User: A lone tryptophan sits among the phenylalanines at the binding site of this bacterial coiled coil domain-containing protein. How does my 72-residue minibinder meet that surface?

Target: MSIKEKVKRQIDEMDDQIKVWEAKMDSAKAEAKAEYKEKLAVLKAKRNDVKARFEELADAAEDKWEESKDVFASASDSFKEGFNKLKSLFG

Starting design: SLRKKRRVKRKAERLYDRSMDRMLDLLERLVTGTPEERAEAKEQMKEFKEDLEAEVEEIEEEAKEVLAEMAS

This is the structural model for those sequences.
């Protein structure tokens, strides 16, 4: 998998989280909406930051990615597995 | 109690945010660094994985205790 595809997948996951929080905000009581708006702004800023930092870089760095992809994949898999486990506990 | 559950959930959310930021910073170093910087980032990525797994396990144990209290 290329670094461009890996970064795009990460951006897609962040977009999915944004959609979940938008739905929560739409159904929330007025008091909770301000907190959800702030969280949404932070998520969107982080998503834009990821896109800006890595999109051009992903095109330029493919050979460096090939050297490092196994190390990153191992850490990324542990991140995903760990947070899926915690997420299932809080339902 | 619900307060304990909320506290543990916030711990998990903070760990997620810190871990995402750290993982992406290390990815950038792995891709853009000098050979020396990339070697250091590879070691730090392995350390990140180990530290993350330990912190998730700790939060998992706290969550299970709280949920067990609430179920009894």
């Amino acid at each position: 998998m290329s670094i461009k595809e890996k970064v795009k997948r990460q951006i897609d996951e962040m977009d999915d989280q944004i959609k979940v929080w938008e739905a929560k905000m739409d159904s929330a009581k007025a008091e909770a909406k301000a907190e959800y708006k702030e969280k949404l702004a932070v998520l969107k800023a982080k998503r834009n930051d990821v896109k800006a930092r890595f999109e051009e870089l992903a095109d330029a760095a493919e050979d460096k990615w090939e050297e490092s992809k196994d190390v990153f994949a191992s850490a990324s898999d542990s991140f995903k597995e760990g947070f899926n486990k915690l997420k299932s506990l809080f339902g | 109690s619900l307060r304990k559950k909320r506290r543990v959930k916030r711990k998990a959310e903070r760990l997620y945010d810190r871990s995402m930021d750290r993982m992406l910073d290390l990815l950038e170093r792995l891709v853009t660094g000098t050979p020396e910087e990339r070697a250091e980032a590879k070691e730090q990525m392995k350390e990140f994985k180990e530290d993350l797994e330990a912190e998730v396990e700790e939060i998992e144990e706290e969550a299970k205790e709280v949920l067990a209290e609430m179920a009894s």

Model: The binder lays two helices along it. Its L27 rests on that tryptophan, target W65, and on F72. Binder Y16 and L52 cover target F79 and F83, while binder D21, D25 and E28 form salt bridges with target K46 or R53. However believable they seem, all the structures and binding effects here are computed, not measured.

User: What happens with L15→Y/M20→Q/L27→P/L30→M?

Model: This design is predicted to bind far worse than the start, with no reliable placement on the target. Proline lacks a backbone amide hydrogen and could disrupt the first helix where L27 meets target W65 and F72. The other substitutions also alter interface residues, so proline is only a suspect.

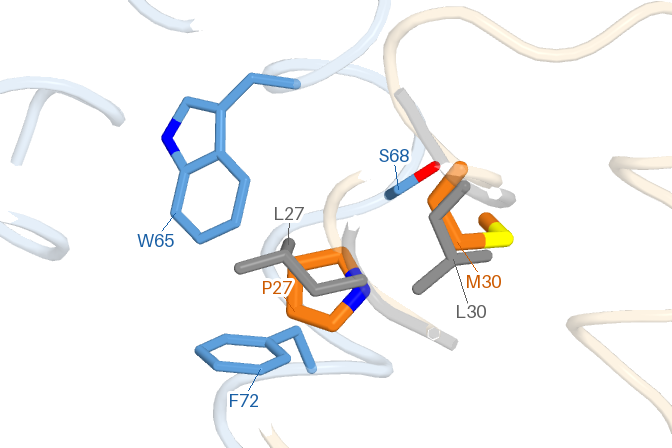
L27→P and L30→M are laid onto the earlier pose, with old side chains gray, new ones orange, and target W65, S68 and F72 blue. Each close-up shows one of several predicted models, with close polar atoms joined by dashes; the text goes by what most predictions agree on, which may be fewer bonds.

User: And Y16→D/L24→Y/V31→A/A63→S?

Model: A large predicted loss, and the complex becomes uncertain. Aspartate would put a charge where Y16 covers target F79 and F83, and alanine shortens the side chain touching target I3, L57 and A61. Either could undermine nonpolar packing, though neither is tested alone.

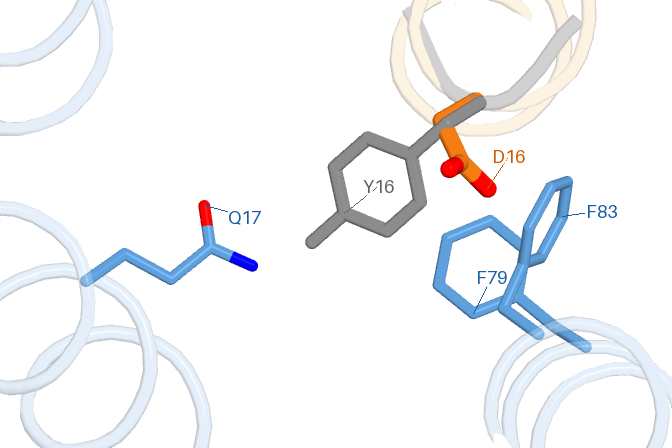
Y16→D is overlaid on the earlier pose beside target Q17, F79 and F83.

User: How about L15→H/D25→Q/L30→A/K49→R?

Model: It is predicted to bind much more weakly. No dependable pose emerges, so explanations rest on the old contacts. The leucines against target F83 and S68 are gone, D25 gives up the charge that pairs with target R53, and a bulkier arginine must fit beside target S74, A75 and S78.

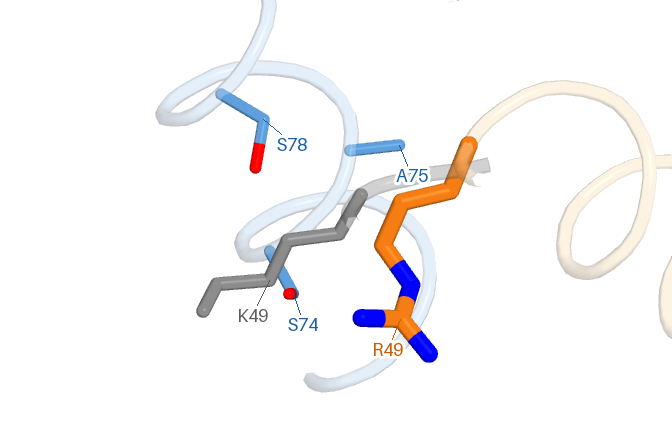
K49→R appears with target S74, A75 and S78.

User: What does D21→Q/K42→W/E53→Y do?

Model: The combination is predicted to be severely damaging, leaving the binding mode unresolved. Glutamine cannot keep D21's salt bridge to target K46. Large rings also replace K42, which only grazes the target, and E53, which hydrogen bonds to target S78, so crowding may contribute.

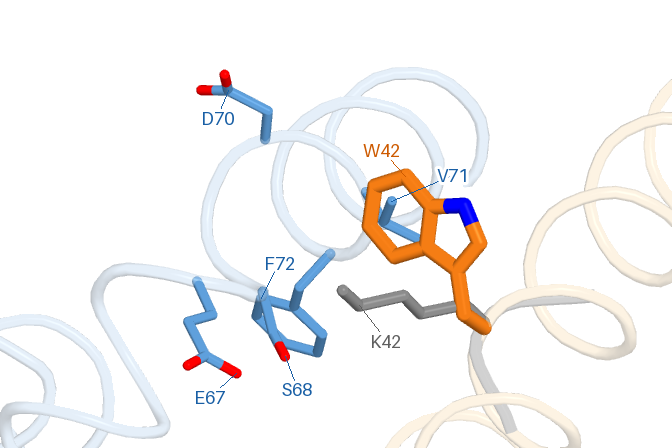
K42→W is placed on the earlier pose near target E67, S68, D70, V71 and F72.

User: And E13→D/L15→Y/L30→F?

Model: This design is predicted to bind far worse, with no convincing docked arrangement. Aspartate keeps the charge that pairs with target K39, but the aromatic rings may fit poorly where leucines lie against target F83 and S68. Their separate effects are unknown.

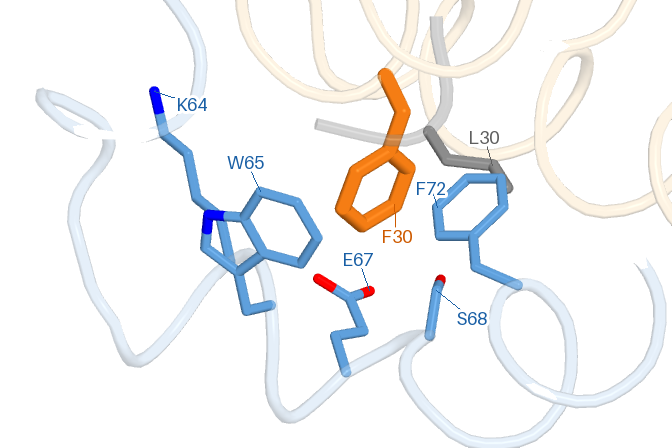
L30→F is shown among target K64, W65, E67, S68 and F72.

User: What about R38→K alone?

Model: It is predicted to bind more weakly. On the second helix, R38 forms a salt bridge with target E67 and leans on target K64 despite their like charges. Lysine keeps the bridge but loses the packing, which suggests that arginine's broad, flat end offers more than charge.

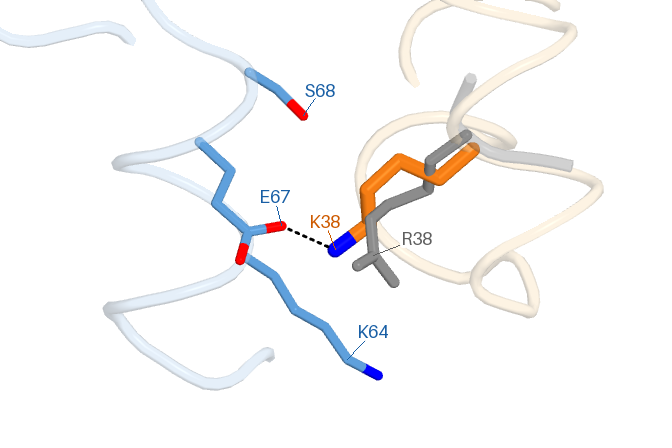
R38→K is drawn with target K64, E67 and S68.

User: And F48→Y?

Model: That substitution is predicted to be strongly deleterious. F48, on the second helix, rests against target A75, and with tyrosine no trustworthy pose remains. The added hydroxyl may lack room or a hydrogen bond partner, but the contacts don't explain so large an effect.

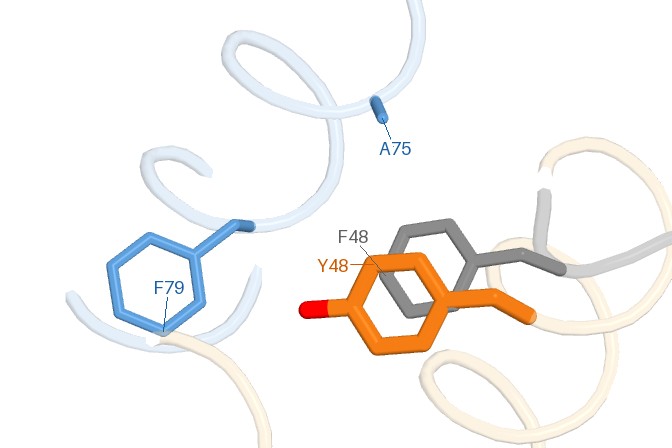
F48→Y is shown beside target A75 and F79.

User: How does its neighbor fare with K49→V?

Model: The design is predicted to bind much worse, and its placement is unclear. Lysine's long chain lies along target S74, A75 and S78. Valine probably cannot span that stretch, and its branching near the backbone suits a helix less well.

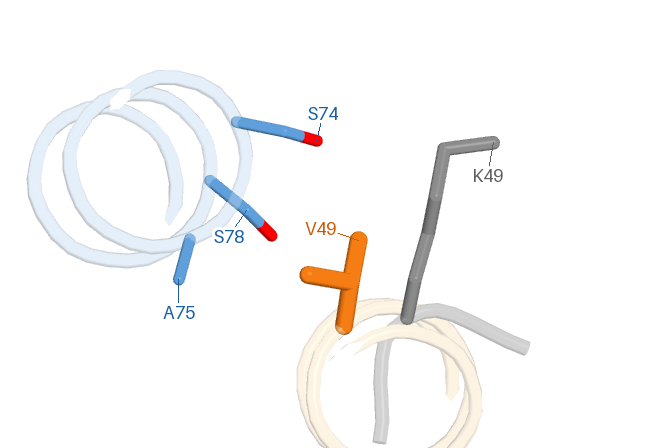
K49→V is seen against target S74, A75 and S78.

User: What comes of L30→D?

Model: A predicted loss. L30, late in the first helix, packs against target S68 and makes a backbone hydrogen bond with it. Aspartate still hydrogen bonds to that serine and touches target F72, but binder M23 loses its own contact with F72. Shielding a charge from water beside that ring may be costly.

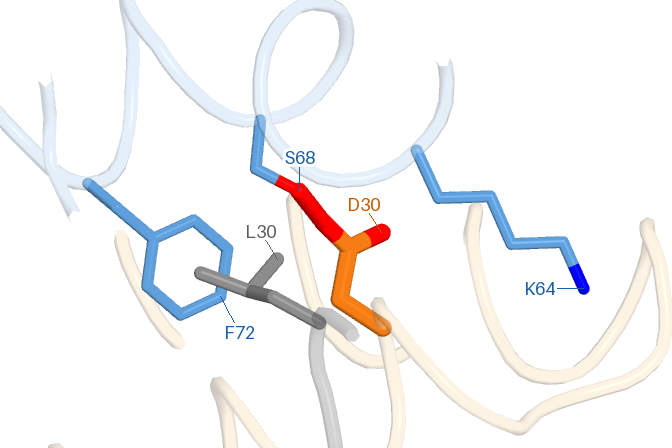
L30→D appears near target K64, S68 and F72.

User: And E13→D/M20→L/P35→E/E50→K?

Model: This is predicted to bind better than the start and becomes the working design. M20 touches target Q10 and F79, whereas leucine sits against target K46, V50 and F79, perhaps filling the space between target helices better. Binder D13 retains the salt bridge to target K39, and binder D17 gains one to target K46. Positions 35 and 50 make no lasting target contact but could affect the fold, so leucine cannot take sole credit.

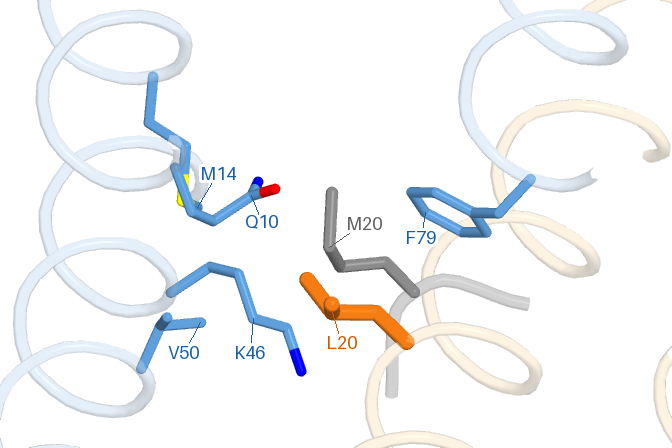
M20→L is surrounded by target Q10, M14, K46, V50 and F79.

User: What does T32→K do on that background?

Model: It is predicted to bind far more tightly, and the working design takes it on. Threonine, at the end of the first helix, only brushes target L57 and K64. Lysine lays its carbon chain on target L57 and A60, hydrogen bonds to the backbone of target E56 and forms a salt bridge with target D59. Both its length and its charge appear useful at this loop.

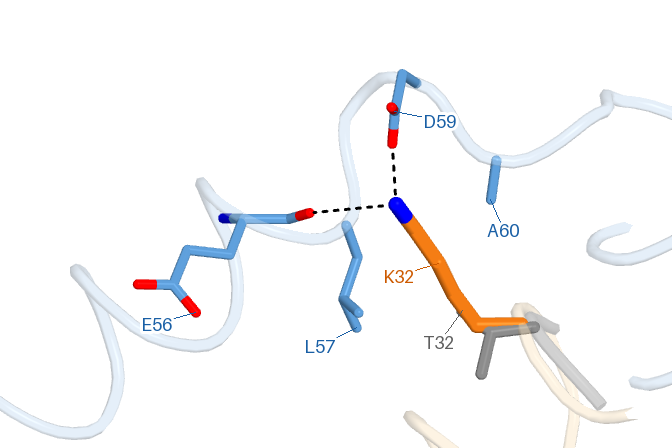
T32→K is shown with target E56, L57, D59 and A60.

User: How about K9→L/E28→Q/M45→A/A63→P?

Model: That set is predicted to bind worse than the working design. Glutamine still touches target L57 but loses the salt bridge to target R53. Alanine gives up most of M45's packing against target V71, F72 and A75, and positions 9 and 63 both lose target F90. Any of these could matter.

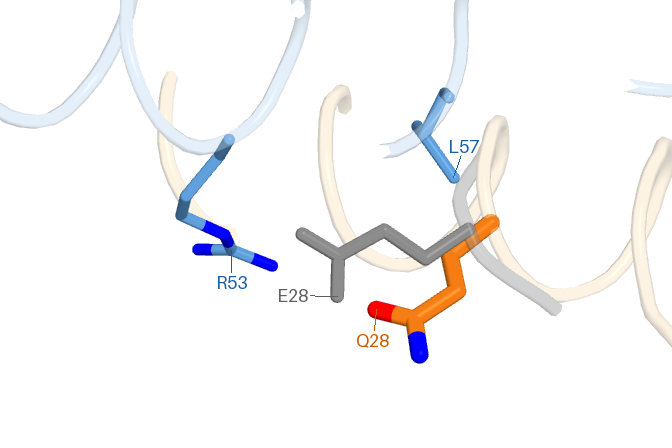
E28→Q is drawn beside target R53 and L57.

User: And V8→A/M23→L/E55→D?

Model: A predicted gain, so all three enter the working design. Leucine keeps M23's contacts with target S76 and F79 and adds F72. Binder A8 still meets target F90, and position 55 stays off the interface. Better packing between the phenylalanines is a plausible cause, although M23→L is not isolated.

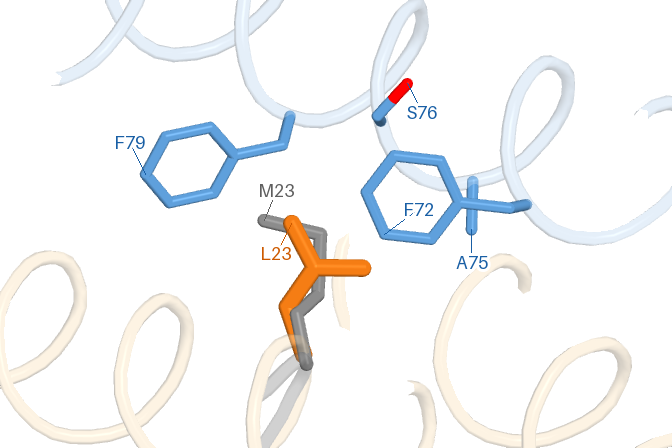
M23→L appears among target F72, A75, S76 and F79.

User: What happens with L15→G/R38→L/E53→Y/E60→Y?

Model: These substitutions are predicted to be highly damaging, and no credible complex forms. They remove the charges that pair R38 with target E67 and E60 with target K85. Glycine also strips away the side chain covering target F83 and may loosen the first helix.

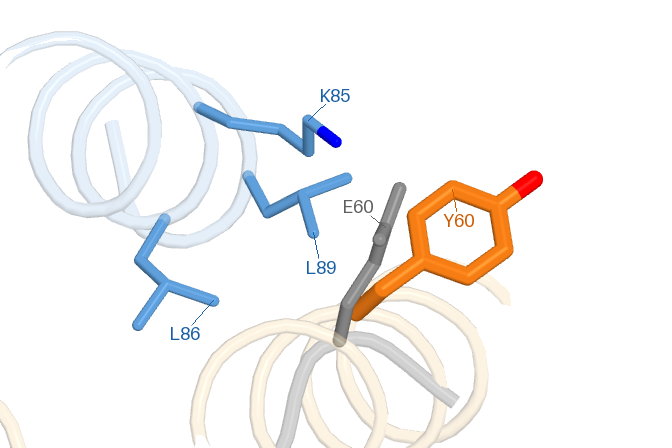
E60→Y is superimposed on the earlier pose near target K85, L86 and L89.

User: And L24→F?

Model: It is predicted to bind far more weakly. Phenylalanine keeps leucine's contacts with target V50 and R53 and reaches target V7. However, binder D21 loses its backbone hydrogen bond with R53, and binder L23 leaves target S76. The ring may be pushing its neighbors out of place.

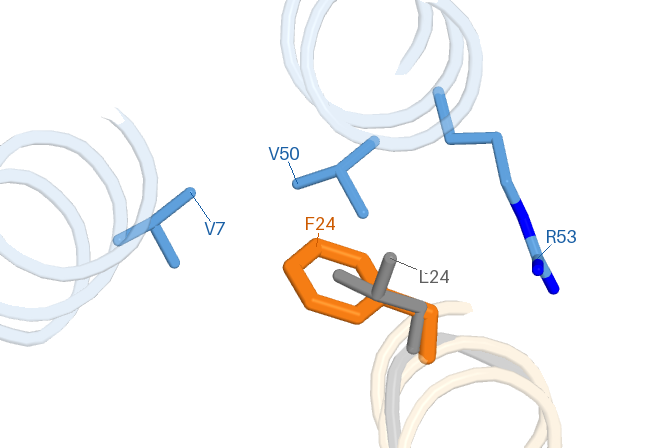
L24→F is shown with target V7, V50 and R53.

User: What about R38→H/I59→T/L67→G?

Model: The trio is predicted to be deleterious. Histidine touches target E67 but loses the salt bridge, along with the packing on target K64. Further down the second helix, threonine keeps target L86 but not F90, and glycine lets go of target L89. The cost may be shared among them.

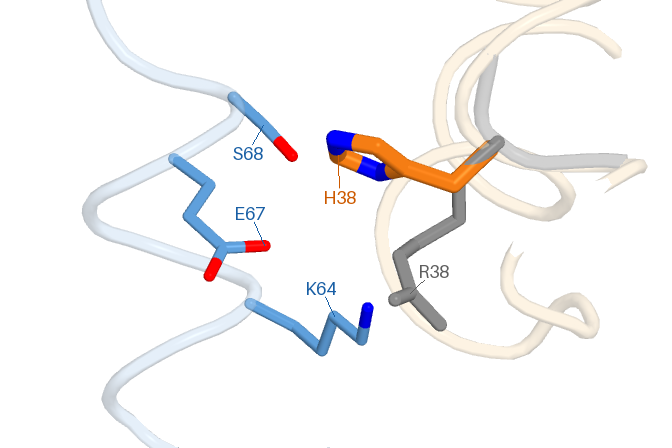
R38→H is seen near target K64, E67 and S68.

User: And E53→D?

Model: It is predicted to be neutral, so the working design keeps E53. The shorter aspartate stops packing against target S78 but preserves the hydrogen bond, and binder K49 gains one to the same serine, which may compensate.

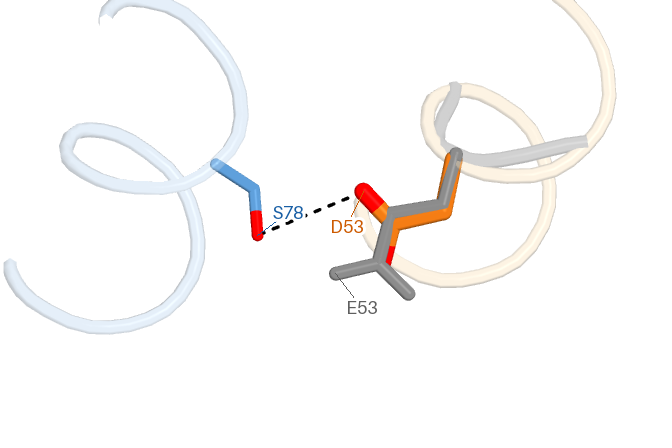
E53→D is drawn next to target S78.

User: Which design comes out best overall?

Model: The one carrying V8→A/E13→D/M20→L/M23→L/T32→K/P35→E/E50→K/E55→D, which is predicted to bind far better than the start and has a confidently modelled interface.

Final design: SLRKKRRAKRKADRLYDRSLDRLLDLLERLVKGTEEERAEAKEQMKEFKKDLEADVEEIEEEAKEVLAEMAS

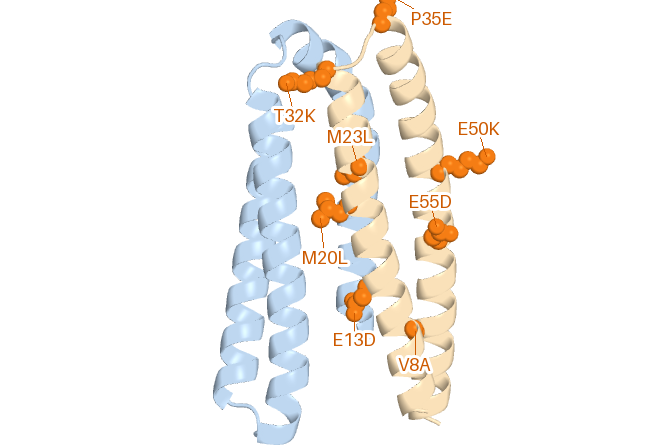
The final complex shows the target in pale blue and the binder in pale orange, with side chains that differ from the start as orange spheres.

User: So what does this target want from a binder?

Model: The predictions favor a nonpolar face bordered by well-placed charges. Binder L15, Y16, L20, L23, L27, M45 and L52 cover the target's aromatic stretch of W65, F72, F79 and F83, while binder I59, A63 and L67 extend the packing to target L86, L89 and F90. Leucine looks suitable at 20 and 23, though each arrives with other substitutions.

The clearest predicted gain is lysine at 32, reaching target E56 and D59. The models also favor arginine at 38 for target E67 and retain acids at 17, 21, 28 and 60 facing target K46, R53 and K85. Either acid serves at 53.

The predictions argue against phenylalanine at 24, aspartate at 30, lysine at 38, tyrosine at 48 and valine at 49, each unfavorable alone. Proline or glycine within the helices also looks risky, although that evidence comes only from combined substitutions.